Researcher: A tyrosine on a helix is the most distinctive residue of this site on AmpD, a bacterial 1,6-anhydro-N-acetylmuramyl-L-alanine amidase.

The target: MIENHLLACAKQVPSLNYNERPNDKVSLVVIHNISLPPKQFGGDCVEQFFTNQLDFGTHPYFQTLIGIEVSAHLFIKRGGEVIQFVPFNKRAWHAGQSNFKGKENCNDFSIGIELEGGDDIEYTDRQYQALNDSIKALKSQYLITDIVGHSDIAPGRKTDPGDTFNWSKIK

The starting minibinder: MELDLEGDSLEEIAEKVAKAIMELNKDYLEDKSPEEREKIFEKIKEQIKKTKVASEKFVKNGGFEILRKFLNQ

Co-folded model of the target and the binder:
């Protein structure tokens, strides 16, 4: 259930990394993956990154992220816990330079969902369940026409959610 | 771009690392104005100095090795 553009079952961790959409259309779901540190799970580093609180001194990889301000709407951890950073009517900063069916700037009209994982790591059954439940809720509130990977809107630049993502498990 | 941080002051290290981060993230910066890019550059330098990422110990232990790999890949 979604109320006031917030997913009821999600843990709310508000981010300031958003702005206004140019209009009310929300028509696309974009699936990503992320893990911080790379291929490590269970910590709070992704939440810290999306809220500009990441301690860059705790891991060498985090130096590549200094000064970068990004977010997603939802983050789904390995156990299926869903975290929301940005209300769905707001423009999260997840897509980067992108194009879908000739429309640029996919942040303008999409929902970004991050799966804790990596391109070469299988996603969990609990993650697929949480993702499907989230998509069902989104379809009940918005006219979602497509569900794609980051690689589909940024070909050649992005590879996520990777070949380990099983699209047949998305209802 | 090669990173040589041996013997550099904290300010010199911050400038070199910030330039490397800007280069690594060109795609993120592509839609930023020159003014926005300058603000991001200065913000990165301040973060490096403030968070002790460029500390003497961190540099000696190869803490920037990831950045070098990204810039050379």
């Amino acid at each position: 259930m979604i109320e006031n553009h917030l997913l009821a079952c999600a843990k709310q961790v508000p981010s300031l990394n958003y702005n206004e959409r140019p209009n009310d259309k929300v028509s696309l779901v974009v699936i990503h993956n992320i893990s911080l540190p790379p291929k490590q799970f269970g910590g709070d580093c992704v939440e810290q990154f999306f809220t500009n609180q990441l301690d860059f001194g705790t891991h060498p990889y985090f130096q590549t992220l200094i000064g970068i301000e990004v977010s997603a709407h939802l983050f789904i951890k390995r156990g299926g816990e869903v975290i929301q950073f940005v209300p769905f009517n707001k423009r999260a900063w997840h897509a980067g330079q992108s194009n879908f069916k000739g429309k640029e700037n996919c942040n303008d009209f999409s929902i970004g969902i991050e799966l804790e994982g990596g391109d070469d790591i299988e996603y969990t059954d609990r993650q697929y369940q949480a993702l499907n439940d989230s998509i069902k809720a989104l379809k009940s509130q918005y006219l979602i026409t497509d569900i794609v990977g980051h690689s589909d809107i940024a070909p050649g630049r992005k590879t996520d959610p990777g070949d380990t993502f099983n699209w047949s498990k998305i209802k | 771009m090669e990173l040589d941080l041996e013997g550099d002051s904290l300010e010199e290290i911050a400038e070199k690392v910030a330039k490397a981060i800007m280069e690594l993230n060109k795609d993120y910066l592509e839609d930023k104005s020159p003014e926005e890019r300058e603000k991001i550059f200065e913000k990165i330098k301040e973060q490096i100095k403030k968070t002790k990422v460029a500390s003497e110990k961190f540099v000696k232990n190869g803490g920037f090795e990831i950045l070098r790999k990204f810039l050379n890949q």

Modeller: Every structure and binding outcome here is predicted, and none is measured. Each variant is compared with the baseline, the best design so far.

Researcher: Binder Val53, in helix 3, rests against target Phe56 and Gln63. Is V53N predicted to bind more weakly or more strongly?

Modeller: Neither, so the baseline stays. Asn53 has no lasting contact, suggesting that the valine's packing is dispensable.

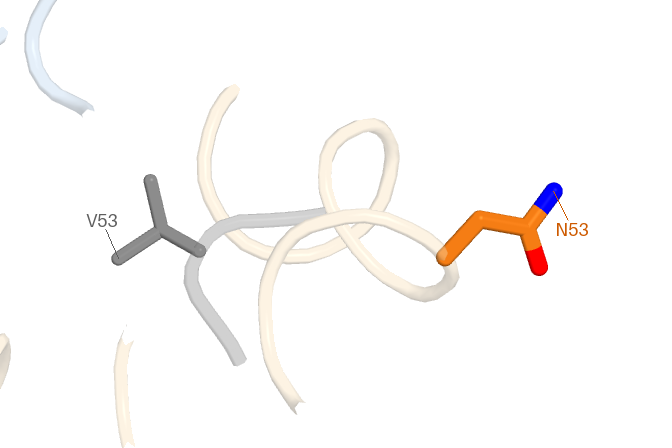
V53N, with no target residue near enough to draw; close-ups show old side chains gray, new ones orange and target residues blue. These views use one predicted model apiece and draw its polar contacts as dashes; a bond that most other predictions lack is treated as absent in the text.

Researcher: Binder Ile40 in helix 2 grazes target Gly67, while loop residue Thr51 has no steady partner. Do I40T and T51N strengthen or weaken the complex?

Modeller: They strengthen it in the prediction and enter the baseline. Their own contacts are unchanged and don't explain why. Elsewhere, binder Asp31 gains a salt bridge to target Arg91, and binder Asp27 a backbone hydrogen bond with target Gln97.

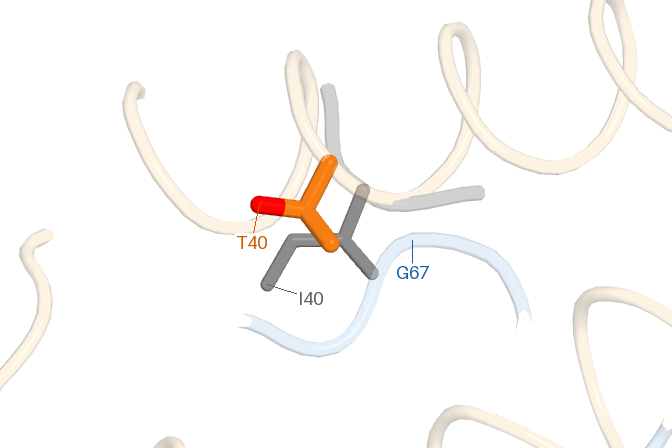
I40T beside target Gly67.

Researcher: Binder Tyr28 in helix 1 contacts target Val70 and Gly96, and binder Ile44 in helix 2 meets target Ile66 and Gly67. Can I order Y28F with I44R without losing binding?

Modeller: No, predicted binding drops sharply, and no reliable pose emerges. Losing the hydroxyl or pushing a charge against a nonpolar patch could be responsible.

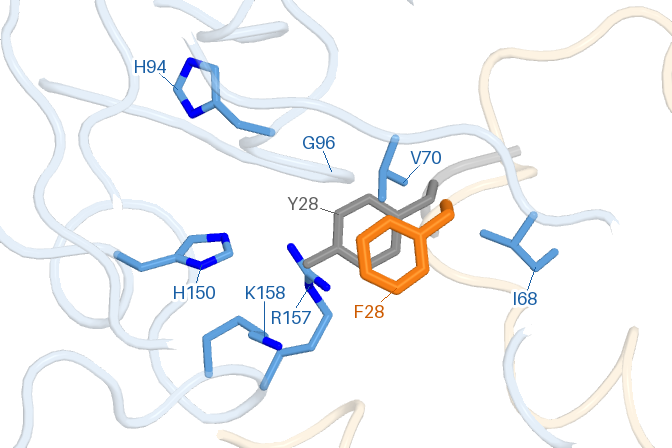
Y28F overlaid on the baseline pose, near target Val70, His94 and Gly96.

Researcher: Binder Leu67 in helix 4 touches target Thr64, while binder Lys60 and Lys69 lack steady contacts. Do K60R, L67F and K69R compromise recognition?

Modeller: No, predicted recognition improves, and all three are kept. The pose shifts, with Phe67 against target His59, Pro60 and Tyr61 and neither arginine engaged. A flat ring plausibly suits those cyclic side chains, though this variant cannot assign credit.

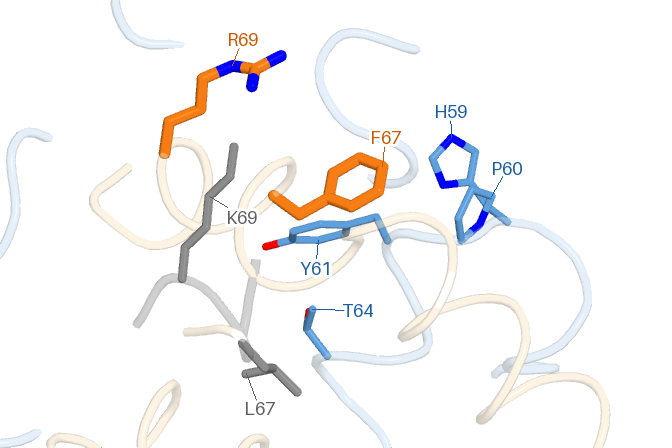
L67F and K69R, old binder overlaid on the new pose, with target His59, Pro60, Tyr61 and Thr64.

Researcher: Binder Glu30 in helix 1 brushes target Gln97, and binder Phe58 in helix 3 covers target Pro60, Gln63 and Thr64. Weaker or stronger with E30N and F58M?

Modeller: Much weaker, by prediction. Asn30 hydrogen-bonds to target Gln97, but Met58 disengages and the pose moves. Losing the ring's packing probably outweighs the new bond.

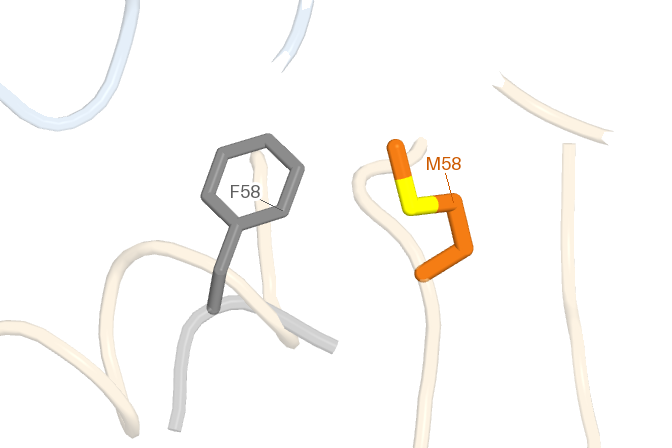
F58M, old binder overlaid on the new pose, with no target residue near enough to draw.

Researcher: Binder Leu24 in helix 1 lies against target Thr64, while binder Glu30 and Lys32 skim target Gln97 and Trp93, respectively. Do L24R, E30D and K32V strengthen or weaken the complex?

Modeller: They greatly weaken the modelled complex, leaving its pose uncertain. Arginine at a nonpolar packing position is my suspect, but it isn't isolated.

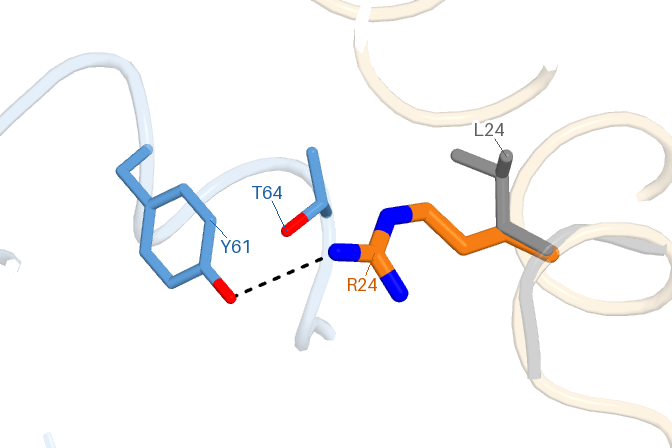
L24R near target Tyr61 and Thr64.

Researcher: Binder Asn25 in helix 1 hydrogen-bonds to the backbone of target Thr64 and touches target Ile68. Binder Asp31 pairs with target Arg91, and binder Ala54 grazes target Gln63. Can I safely order N25H, D31E and A54T?

Modeller: No, binding is expected to fall steeply. His25 preserves the asparagine's contacts and Thr54 meets target Gln63, but the longer Glu31 loses the salt bridge, which may be the cost.

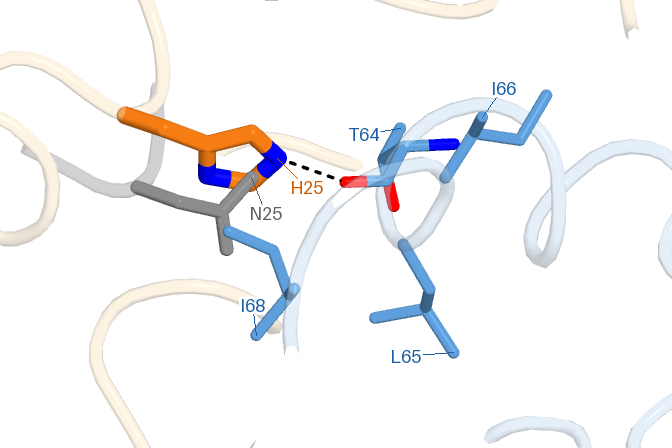
N25H with target Thr64, Leu65, Ile66 and Ile68.

Researcher: Binder Phe67 sits on target His59, Pro60 and Tyr61, and binder Asn72, also in helix 4, bonds backbone to backbone with target Thr159. Do F67M and N72A compromise recognition?

Modeller: Yes, severely in the prediction. Met67 reaches only target Tyr61 and Thr64, and the binder's tail loses hydrogen bonds to target Asp119, Lys158 and Thr159. Helix 4 appears less well seated.

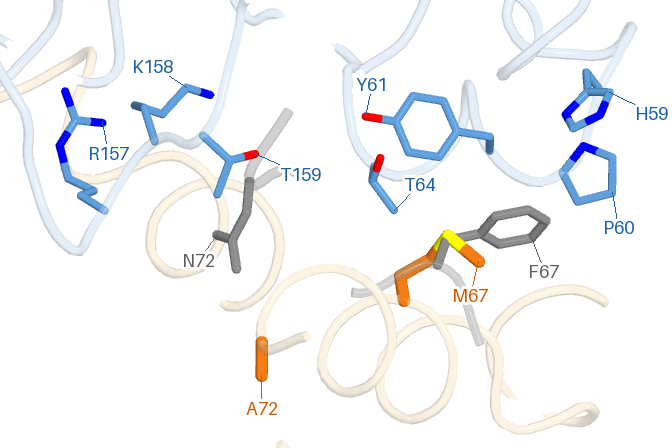
F67M and N72A with target His59, Pro60, Tyr61 and Thr159.

Researcher: Binder Gly7, in a loop, has no steady target contact. Weaker or stronger with G7N?

Modeller: Predicted weaker. Asn7 makes no contact either, yet the pose shifts and binder Ser55 loses its hydrogen bond to target Gln63. Glycine's flexibility may help the fold.

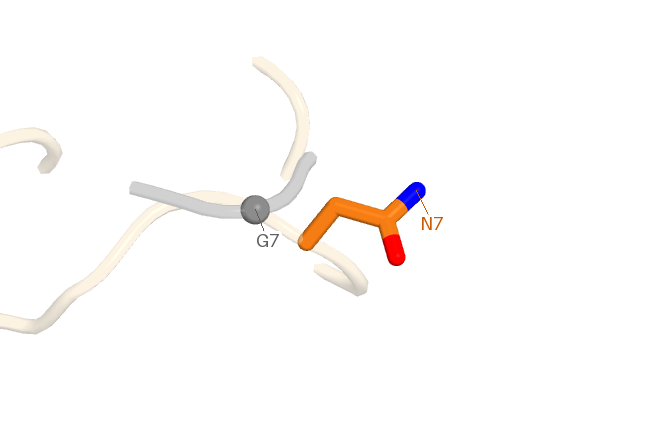
G7N, with no target residue near enough to draw.

Researcher: Binder Tyr28 contacts target Val70 and Gly96, and binder Phe67 target His59, Pro60 and Tyr61. Do Y28N and F67R strengthen or weaken the complex?

Modeller: They weaken it greatly in the model. Asn28 retains only target Val70. Arg67 touches target Tyr61 and hydrogen-bonds to target Thr64, but such contacts seem a poor replacement for aromatic surface.

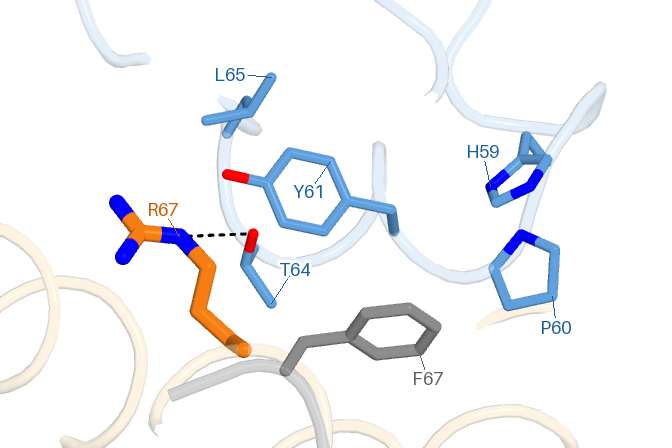
F67R with target His59, Pro60, Tyr61 and Thr64.

Researcher: Binder Ser55 in helix 3 hydrogen-bonds to target Gln63, and binder Asn72 to target Thr159. Can I order S55N with N72L without losing binding?

Modeller: No, a large drop is predicted. Both bonds vanish and the pose shifts. Perhaps asparagine is too bulky for the serine's spot, though either substitution could be responsible.

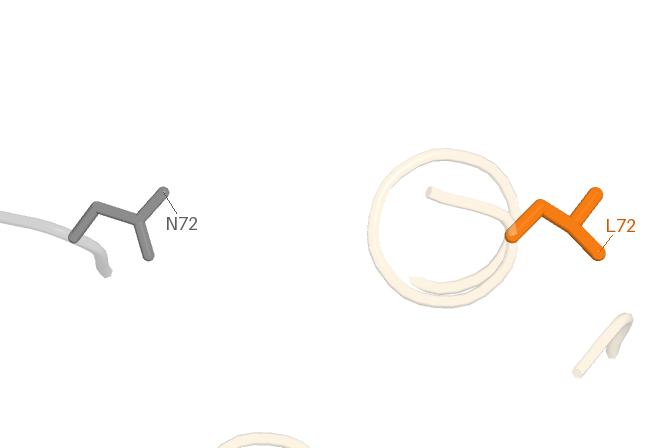
N72L, old binder overlaid on the new pose, with no target residue near enough to draw.

Researcher: Binder Asn25 contacts target Thr64 and Ile68, and binder Ala54 grazes target Gln63. Do N25H and A54T alone compromise recognition?

Modeller: No, predicted recognition improves, and both join the baseline. Their contacts are essentially unchanged, leaving the gain unexplained. The comparison does single out D31E as the damaging substitution in the earlier trio.

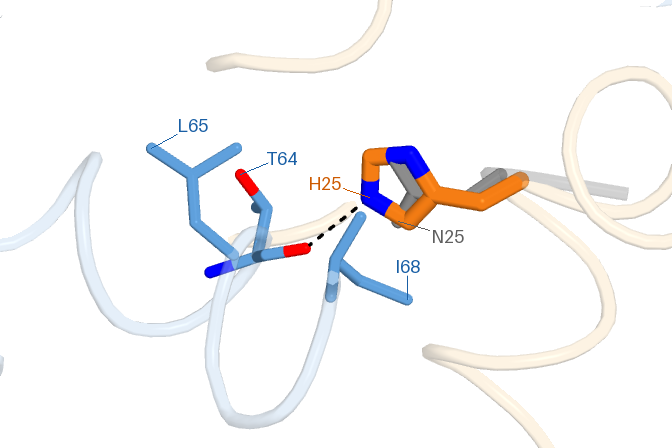
N25H with target Thr64, Leu65 and Ile68.

Researcher: Binder Val53 now has no steady partner. Weaker or stronger with V53D?

Modeller: Stronger in the prediction, and it is carried forward. Asp53 makes no steady contact, though binder Phe70 gains packing against target Lys39. Since asparagine made no difference earlier, the charge may help indirectly.

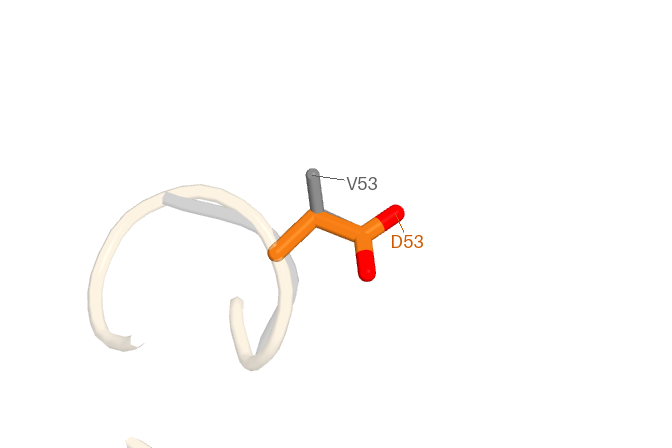
V53D, with no target residue near enough to draw.

Researcher: Binder Ile21 in helix 1 nestles against target Thr64, Ile66 and Ile68, and binder Ser55 bonds to target Gln63. Do I21D and S55A strengthen or weaken the complex?

Modeller: They weaken the modelled complex. Both new residues make only glancing contact. A carboxylate probably suits those isoleucines poorly, and alanine lacks the bonding hydroxyl.

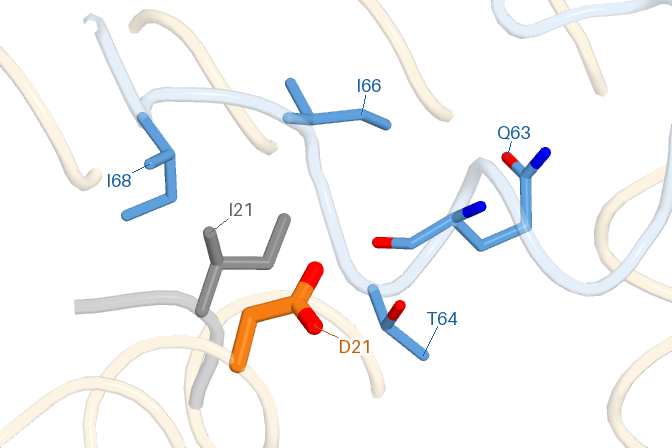
I21D with target Gln63, Thr64, Ile66 and Ile68.

Researcher: Binder Asn72 holds target Thr159 through its backbone. Can I order N72A alone without losing binding?

Modeller: Yes, predicted binding holds steady, and the baseline stays. Ala72 keeps those hydrogen bonds, which need no particular side chain. That points to F67M in their earlier pairing.

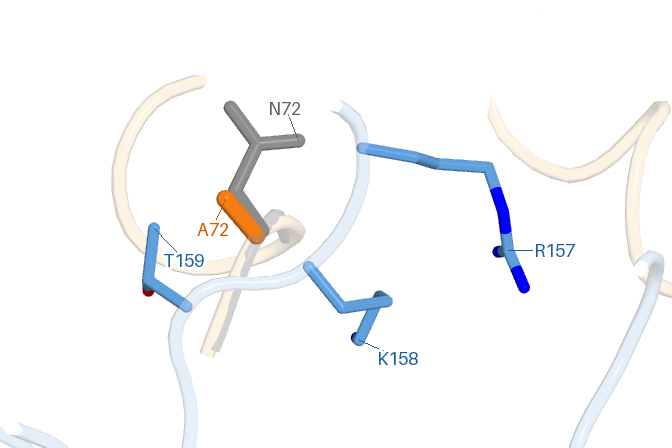
N72A with target Arg157, Lys158 and Thr159.

Researcher: Binder Asp31 pairs with target Arg91, binder Lys43 in helix 2 with target Glu69, and binder Phe67 covers target His59, Pro60 and Tyr61. Do D31E, K43F and F67M compromise recognition?

Modeller: Yes, badly in the prediction. Glu31 keeps the salt bridge here, so glutamate doesn't always break it. Phe43 trades its charge pair for contact with target Gly67, and Met67 misses target His59 and Pro60. Any of the three may contribute.

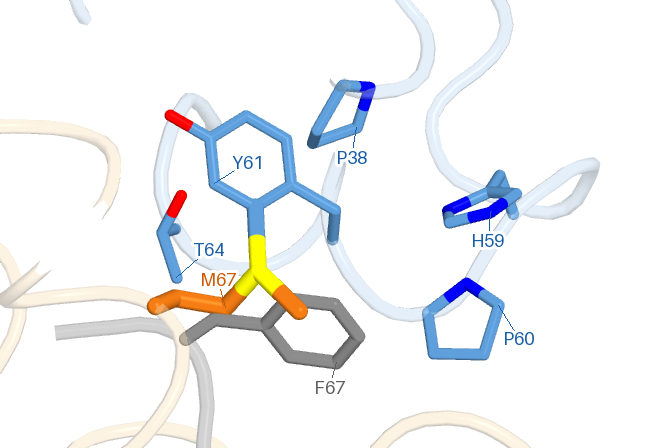
F67M with target Pro38, His59, Pro60, Tyr61 and Thr64.

Researcher: And F67L alone, at that same His59, Pro60 and Tyr61 patch of the target: weaker or stronger?

Modeller: Much weaker, as predicted binding goes. Leu67 touches only target Thr64, and binder Phe70 loses target Pro38 and Lys39. This isolates the ring's importance: it apparently spans a surface that leucine, methionine and arginine cover incompletely.

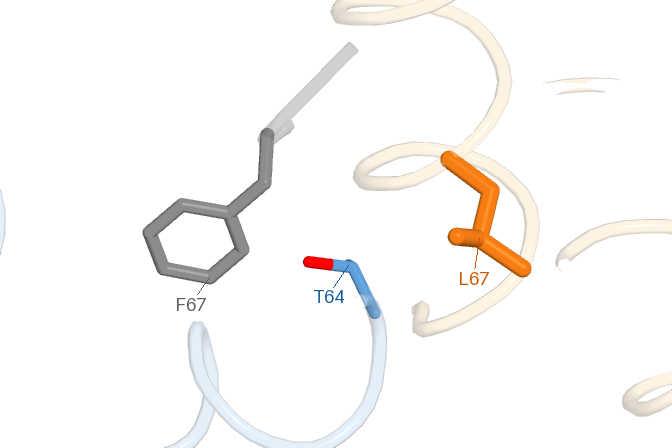
F67L, old binder overlaid on the new pose, with target Thr64.

Researcher: Which design comes out best?

Modeller: The one carrying N25H, I40T, T51N, V53D, A54T, K60R, L67F and K69R. It is predicted to bind far better than the start, with a confidently modelled interface.

Its sequence: MELDLEGDSLEEIAEKVAKAIMELHKDYLEDKSPEEREKTFEKIKEQIKKNKDTSEKFVRNGGFEIFRRFLNQ

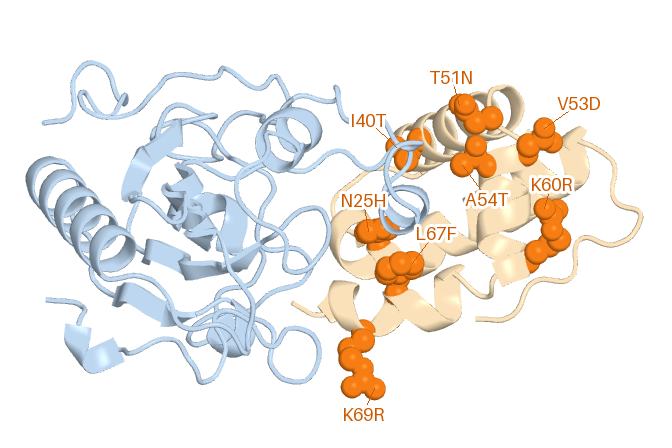
The final complex, target pale blue and binder pale orange, with side chains that differ from the start as orange spheres.

Researcher: What does this target want from a binder?

Modeller: The predictions most clearly favor binder Phe67 against target His59, Pro60 and Tyr61, with binder Phe58 and Phe70 packing nearby. Around target Thr64, Ile66 and Ile68, they favor nonpolar side chains at binder positions 21, 24 and 44. Binder Tyr28 covers target Val70 and Gly96. Among polar contacts, they favor binder Asp31 toward target Arg91, Lys43 toward target Glu69 and Ser55 toward target Gln63, while binder position 72 contributes through its backbone.

They disfavor replacing the interface rings, putting charges on the nonpolar patch, lengthening binder Asp31 or swapping binder Gly7 for asparagine. Apart from binder positions 7, 31, 53, 67 and 72, these preferences rest on modelled contacts and combined substitutions, so they are less certain.